Student: What are we starting from?

Tutor: A nanobody against a response regulator receiver domain-containing protein from Rhodospirillales bacterium URHD0017.

Target sequence: MTGTRVLVVEDESLLAETLCDLMRDGGCEPVGPAATVAEALRLIEQGGIDVALLDIRLKQETSFAVAYALRQRGIPWLFLTSYAQHQLPDDLGDALLVEKPFSPPALIETVRRLAEGLPCQSSVASRT

Student: And the starting nanobody is this: EVQLVESGGGLVQPGGSLRLSCAASGFLLMYFPMSWVRQAPGKGLEWVSYINSDDGSTNYADSVKGRFTISRDNSKNTLYLQMNSLRAEDTASYYCARDIYGNGRYSVWGQGTLVTVSS

A model of the two together, with the target as the first chain:
């Protein structure tokens, strides 16, 4: 995964910085982080994103609009979520979910597989 | 800025106890394996203890097993080392360190805190 560019969308600054550090430790290049949908969409417009990590809940909004923009461009993503998965919009119902707190090695492996177009297991959340 | 700051060192008599703290800033400590490492005066580095990020499992050097306990408080973003039954041989500067996952090298170090065990 060396050189894989990972968009990080997370409004909590300490977690955002942590995610960026974890992506660097996994050999990726973090993009952002973006704390808002608008900021994330601007980064997507600039191009060069291979995969994205989206926290479902941001301060005043959800990240669903970012997911739609990524899908439109064929960029894979996963959602980070707290607690058991809440309802996703129907057309995002197959999205890959990772519960917080997450396992760092499992998250890094999942990002690697997504960027390479490999199958990913939706059951990462069951480890909690 | 990513930082680790140790505190709690000092002078203590043999058989005494100390609790060291390591305050982390710039990252969430719970997501990284963390270690305590010590250096006795004029000696090399000695790994002391480890706490895993995933399941919170711990491991200890044989020289400290049963006497030292590593722990963390995620709400305070702080790592601890409870040191009991201290011996003269425990005299050292104690460092907390953020482990690079999977390879045993450390990406962030603290400044250290001195523990002196002396009559």
């Amino acid at each position: 995964m060396t050189g894989t560019r990972v968009l990080v969308v997370e409004d909590e600054s300490l977690l955002a910085e942590t995610l960026c550090d974890l992506m660097r430790d996994g050999g990726c290049e973090p993009v952002g982080p973006a704390a808002t949908v608008a900021e994330a969409l601007r980064l997507i417009e600039q191009g060069g994103i291979d995969v994205a990590l989206l926290d479902i809940r941001l301060k005043q909004e959800t990240s669903f609009a970012v997911a739609y923009a990524l899908r439109q461009r064929g960029i894979p993503w996963l959602f980070l979520t707290s607690y058991a998965q809440h309802q996703l919009p129907d057309d995002l119902g197959d999205a890959l979910l990772v519960e917080k707190p997450f396992s760092p090695p499992a998250l890094i492996e999942t990002v690697r597989r997504l960027a390479e177009g490999l199958p990913c297991q939706s059951s990462v959340a069951s480890r909690t | 800025e990513v930082q680790l700051v140790e505190s709690g060192g000092g002078l203590v008599q043999p058989g005494g106890s100390l609790r060291l703290s390591c305050a982390a800033s710039g990252f969430l400590l719970m997501y990284f394996p963390m270690s305590w490492v010590r250096q006795a005066p004029g000696k090399g580095l000695e790994w002391v203890s480890y706490i895993n990020s995933d399941d919170g499992s711990t491991n200890y050097a044989d020289s400290v097993k049963g006497r030292f306990t590593i722990s963390r408080d995620n709400s305070k973003n702080t790592l601890y080392l409870q040191m009991n039954s201290l011996r003269a041989e425990d005299t050292a500067s104690y460092y907390c360190a953020r482990d690079i996952y999977g390879n045993g090298r450390y990406s962030v170090w603290g400044q250290g805190t001195l523990v002196t065990v002396s009559s």

How does it sit?

Tutor: Numbering runs sequentially along each chain, with no antibody scheme. In CDR1, Leu28 rests on target Leu14 and Leu15 and makes a backbone hydrogen bond to Thr18, all helical residues. The binder's Tyr31 covers target Leu15 and the loop residues Pro101 and Phe102, while its Phe32 lies against Thr18 and Leu22. In CDR3, Arg98 forms a salt bridge with target Asp21, and Tyr101 touches target Pro105. All structures and binding effects here are computed, not measured, and may be mistaken.

Student: What does Y31F/D54P/R98S do?

Tutor: Predicted affinity falls sharply, and the variant cannot be placed reliably. Ser98 has no charge to pair with target Asp21, a plausible cause. But Tyr31 also loses its hydroxyl, and CDR2 gains a rigid proline at a position that had no steady contact.

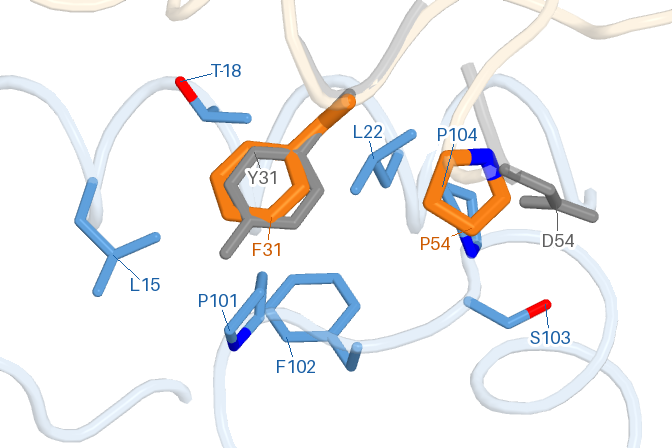
Y31F and D54P overlaid on the baseline pose near target Leu15, Pro101 and Phe102, with old side chains gray, new ones orange and target residues blue. Here and below, any dashes link polar atoms that lie close in one sampled model; some don't hold up in repeat predictions, and the text doesn't count them.

Student: How about D54V/Y101R/S107T?

Tutor: It scores below the baseline, with an uncertain pose. Of these binder residues, only Tyr101 had a steady contact. A charged arginine may suit target Pro105 less well than an aromatic ring does.

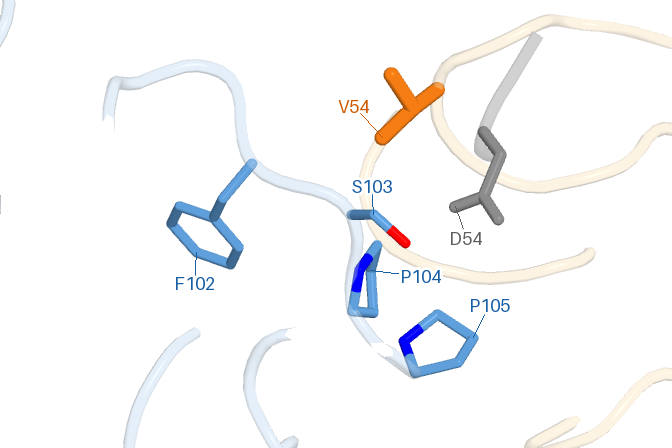
D54V beside target Phe102, Ser103, Pro104 and Pro105.

Student: And Y101T by itself?

Tutor: That is a predicted loss. There is no dependable pose, but threonine is probably too short to replace the ring against target Pro105.

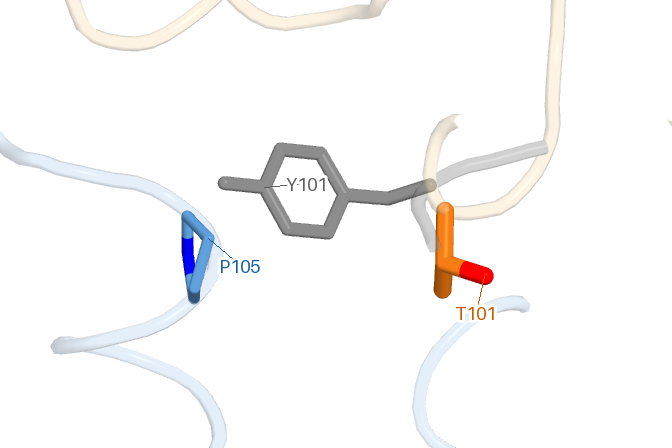
Y101T beside target Pro105.

Student: What happens with M30W/Y31W/R98K?

Tutor: Predicted affinity decreases greatly, and the placement is unresolved. Met30 only grazed target Pro101, while Tyr31 was well seated. Two tryptophans might crowd that patch, or lysine might pair less well with target Asp21.

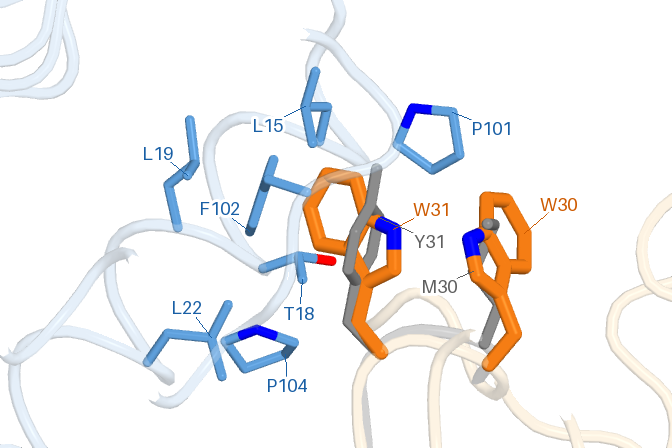
M30W and Y31W overlaid on the baseline pose near target Leu15, Pro101 and Phe102.

Student: What about D54V/Y101R/G104P?

Tutor: It is predicted to weaken binding, again without a trustworthy pose. The ring against target Pro105 is gone once more. Binder Gly104 made no steady contact, though proline there could restrict the shape of CDR3.

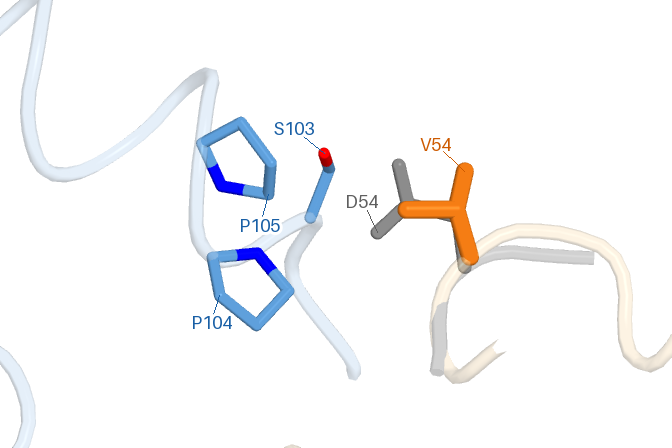
D54V beside target Ser103, Pro104 and Pro105.

Student: How does F32Y/R98P/Y101F fare?

Tutor: It scores far below the baseline, and its pose is doubtful. The aromatic substitutions add one hydroxyl and remove another. Proline is more drastic, since it cannot form the salt bridge to target Asp21 and constrains the base of CDR3. That makes it a suspect, though not an isolated cause.

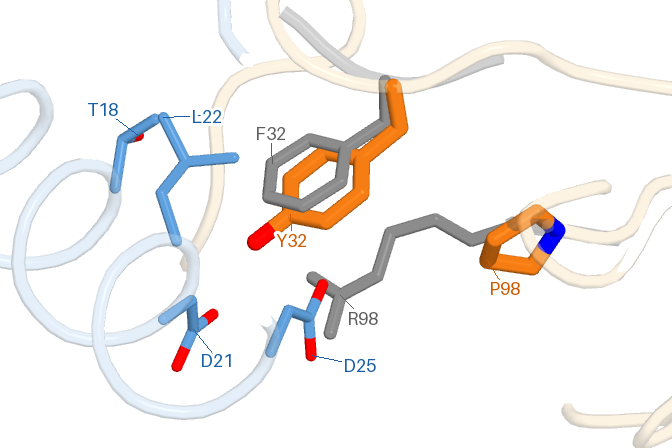
F32Y and R98P overlaid on the baseline pose near target Thr18, Asp21, Leu22 and Asp25.

Student: What does F27H do?

Tutor: Predicted affinity falls. Phe27 only brushed target Leu14 and Thr18, and the variant has no reliable pose, so contacts explain little. Perhaps the larger, less polar ring supports CDR1 itself.

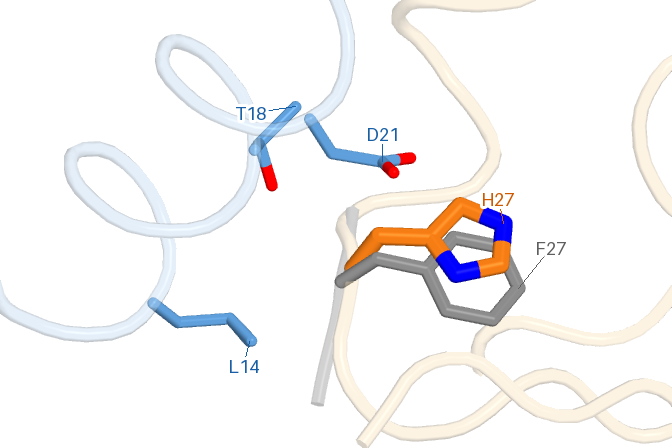
F27H near target Leu14, Thr18 and Asp21.

Student: And L28F/Y31L/D54S?

Tutor: The result is a large predicted loss, with no clear placement. Both CDR1 residues that met target Leu15 change shape, one growing and the other losing its ring, which may spoil their fit. Binder Asp54 had no steady contact to lose.

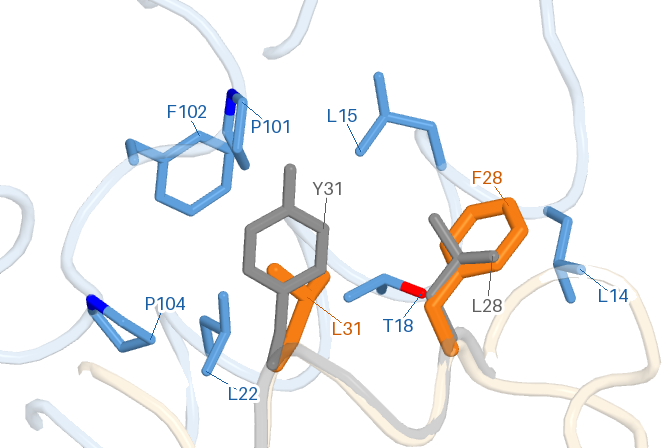
L28F and Y31L overlaid on the baseline pose near target Leu14, Leu15, Pro101 and Phe102.

Student: What about F32Y alone?

Tutor: Predicted affinity rises sharply, and this becomes the baseline. The ring keeps target Thr18 and Leu22 and now also lies against Asp21 and Asp25. Tyr32 hydrogen-bonds to Asp25 and to the backbone of Asp21 and Leu22, so the added hydroxyl seems to find polar partners that phenylalanine could not use. Elsewhere, binder Pro33 and Ile100 gain contact with target Pro104, and binder Asp54 with target Ser103. The earlier loss that included F32Y therefore probably came from its companions.

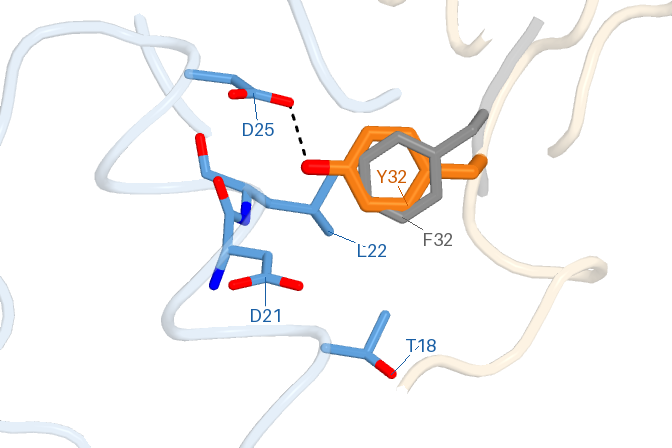
F32Y beside target Thr18, Asp21, Leu22 and Asp25.

Student: How does F27Y/D54V/I100S compare with that?

Tutor: It scores above the baseline, and all three substitutions carry forward. Tyr27 stays peripheral. Val54 only skims target Phe102 and Pro104, where Asp54 lay against Phe102 and Ser103. Ser100 gives up isoleucine's packing on target Leu22, Asp25, Pro104 and Ile108, keeping a faint touch on Asp25.

Neighbors shift as well. Binder Tyr101 reaches target Leu22, Met30 settles on target Pro101, and Tyr31 trades Leu15 for Pro104, while Tyr32 leaves Thr18 and Pro33 leaves Pro104. The small serine may make room for Tyr101, but no substitution can be credited alone.

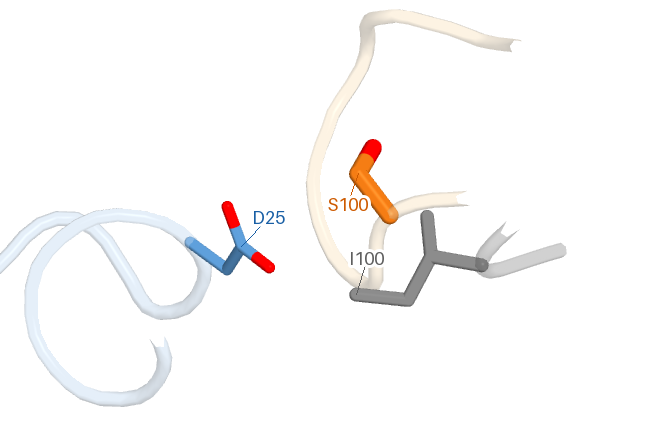
I100S near target Asp25, with the old binder overlaid on the new pose.

Student: What does M30Y/Y31S/Y32F do?

Tutor: It is predicted to weaken binding greatly, and the pose becomes uncertain. Phe32 lacks the hydroxyl for bonding to the target helix, and Ser31 is probably too small to cover target Pro101, Phe102 and Pro104. Tyr30 also puts a bulkier group where methionine met that proline.

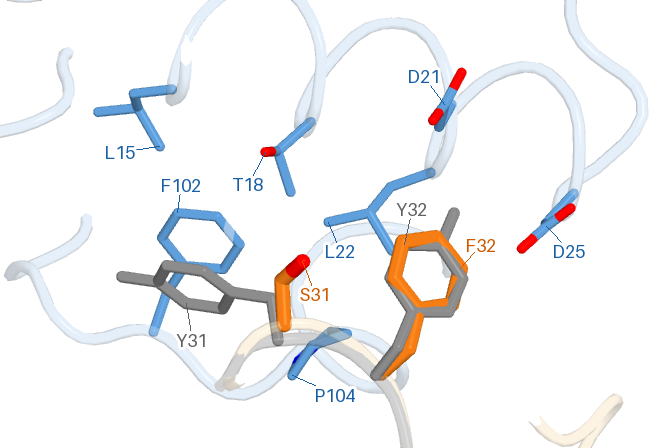
Y31S and Y32F overlaid on the baseline pose near target Asp21, Leu22, Asp25, Phe102 and Pro104.

Student: And G102K?

Tutor: Predicted affinity is about unchanged, so the baseline stays. Lysine lies against target Asp25, which glycine scarcely reached, but no salt bridge appears despite the opposite charges. Extra contact does not guarantee a predicted gain.

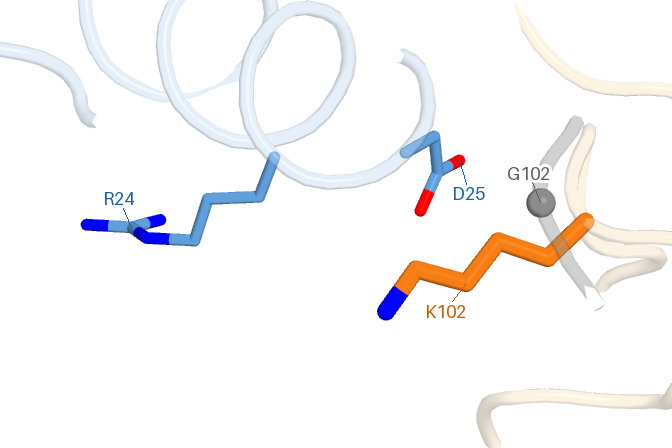
G102K beside target Arg24 and Asp25.

Student: What happens with G26I/Y31H/Y32F?

Tutor: Predicted affinity decreases steeply, with no reliable pose. The Tyr32 hydroxyl is removed again, and a smaller, more polar histidine replaces Tyr31 against the target's prolines. Isoleucine also adds bulk where Gly26 grazed target Leu14 and Glu17. Any of these could contribute.

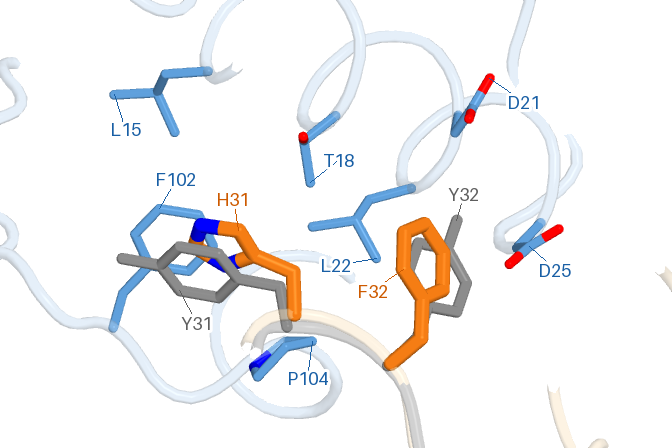
Y31H and Y32F overlaid on the baseline pose near target Thr18, Asp21, Asp25, Phe102 and Pro104.

Student: How about Y27K/Y31M/R98N?

Tutor: This variant scores far below the baseline and cannot be positioned with confidence. CDR1 loses a peripheral ring at 27 and a closely packed one at 31, and neutral Asn98 cannot make the salt bridge to target Asp21. Their effects cannot be separated.

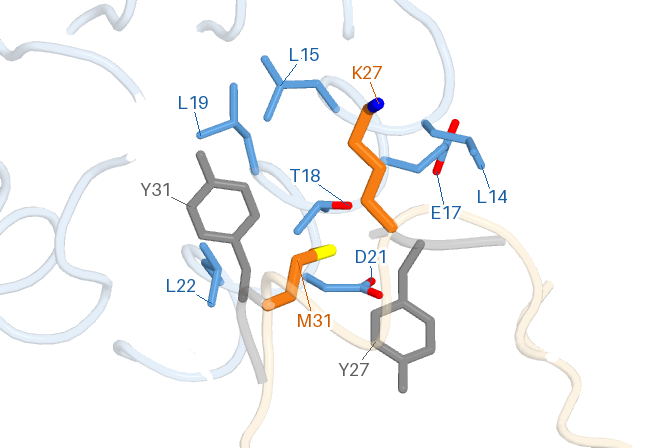
Y27K and Y31M overlaid on the baseline pose near target Leu14, Leu15, Thr18 and Asp21.

Student: What does D99V/G102K give?

Tutor: A predicted gain, and both substitutions join the baseline. Lys102 again lies against target Asp25. Since G102K alone made little difference, D99V appears responsible, alone or together with the lysine. Neither Asp99 nor Val99 touches the target steadily, so contacts do not explain it. Removing a negative charge may help CDR3 approach an acidic helix.

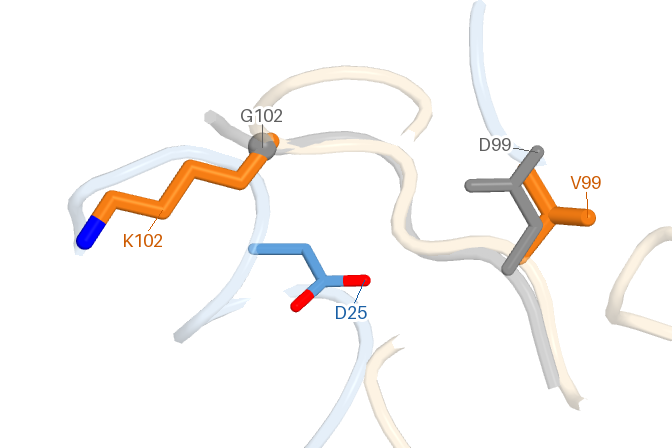
D99V and G102K near target Asp25.

Student: And M30V/R98N?

Tutor: Predicted affinity falls a long way. Val30 no longer reaches target Pro101, and Asn98 loses the salt bridge to target Asp21. Binder Tyr32 also loses its packing on Asp21 and its bonds to the backbone of Asp21 and Leu22, although it gains a different hydrogen bond to Asp21. The shorter side chains seem to unsettle a neighbor as well as losing their own contacts.

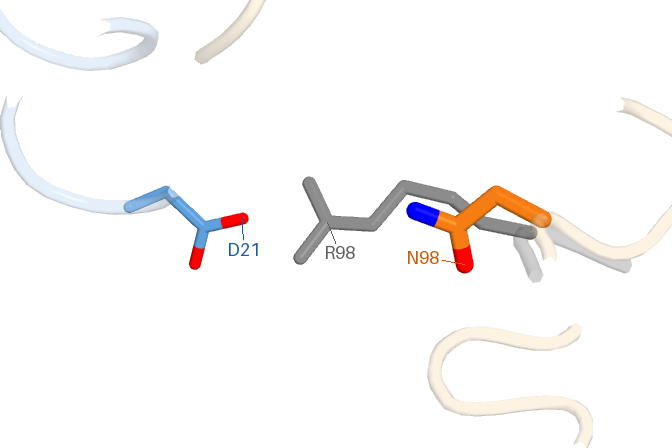
R98N beside target Asp21.

Student: What about L28R/Y32K/Y101R?

Tutor: That is a large predicted loss, with the placement in doubt. Leu28 sat on target Leu14 and Leu15, Tyr32 bonded to the helix, and Tyr101 spanned target Leu22, Asp25, Pro104, Pro105 and Ile108. Flexible, charged side chains probably cannot replace that fit, even with acidic residues nearby.

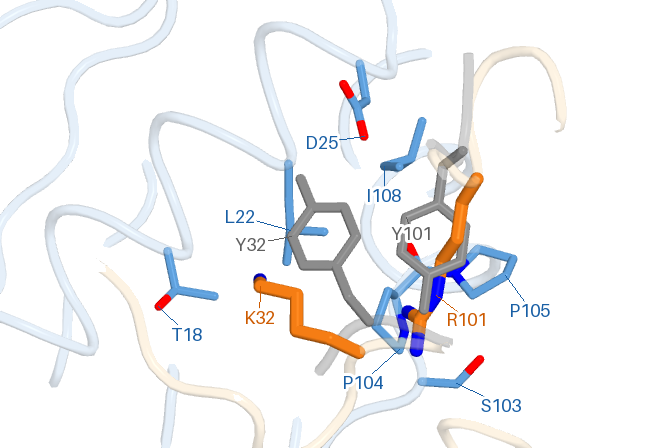
Y32K and Y101R overlaid on the baseline pose near target Leu22, Asp25, Pro104, Pro105 and Ile108.

Student: How does Y31L/R98K fare?

Tutor: Predicted affinity decreases sharply. Leu31 keeps target Thr18, Phe102 and Pro104 but loses Pro101, while binder Tyr32 regains Thr18. Lys98 still forms the salt bridge with target Asp21. The missing ring may matter, or arginine's broader charged group may fit better than lysine's, but these modest contact changes do not settle it.

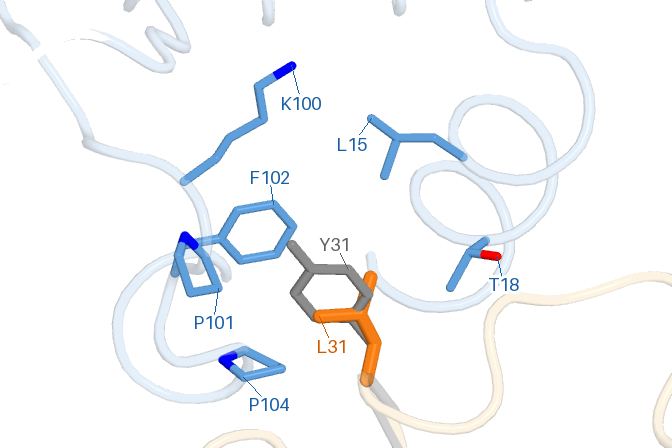
Y31L beside target Thr18, Pro101, Phe102 and Pro104.

Student: Which design comes out best overall?

Tutor: The one carrying F27Y/F32Y/D54V/D99V/I100S/G102K. It scores far above the start in predicted binding and has a confidently modelled interface, where Val54 now rests on target Pro101.

Final sequence: EVQLVESGGGLVQPGGSLRLSCAASGYLLMYYPMSWVRQAPGKGLEWVSYINSVDGSTNYADSVKGRFTISRDNSKNTLYLQMNSLRAEDTASYYCARVSYKNGRYSVWGQGTLVTVSS

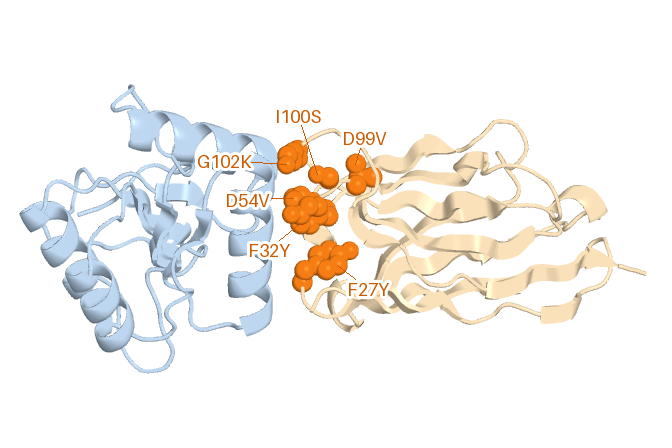
The final complex, with the target pale blue, the binder pale orange and the side chains that differ from the start as orange spheres.

Student: So what does this target want from a binder?

Tutor: The predictions favor nonpolar packing paired with well-placed polar groups along the acidic helix. The clearest case is tyrosine at binder position 32, packing and hydrogen-bonding around target Asp21, Leu22 and Asp25. They also favor Arg98 opposite target Asp21 and a large ring at binder 101 across target Leu22, Pro104, Pro105 and Ile108.

In CDR1, they favor Leu28 on the target's leucines, with Met30 and Tyr31 covering the loop around target Pro101. Every variant replacing Tyr31 or Arg98 is a large predicted loss, though each has other substitutions too. A small residue at binder 100 and an uncharged one at 99 look helpful in the combinations tried.

The predictions argue against removing the Tyr32 hydroxyl, shrinking the rings at binder 27, 31 or 101, and putting charged side chains in place of the residues that carry the packing.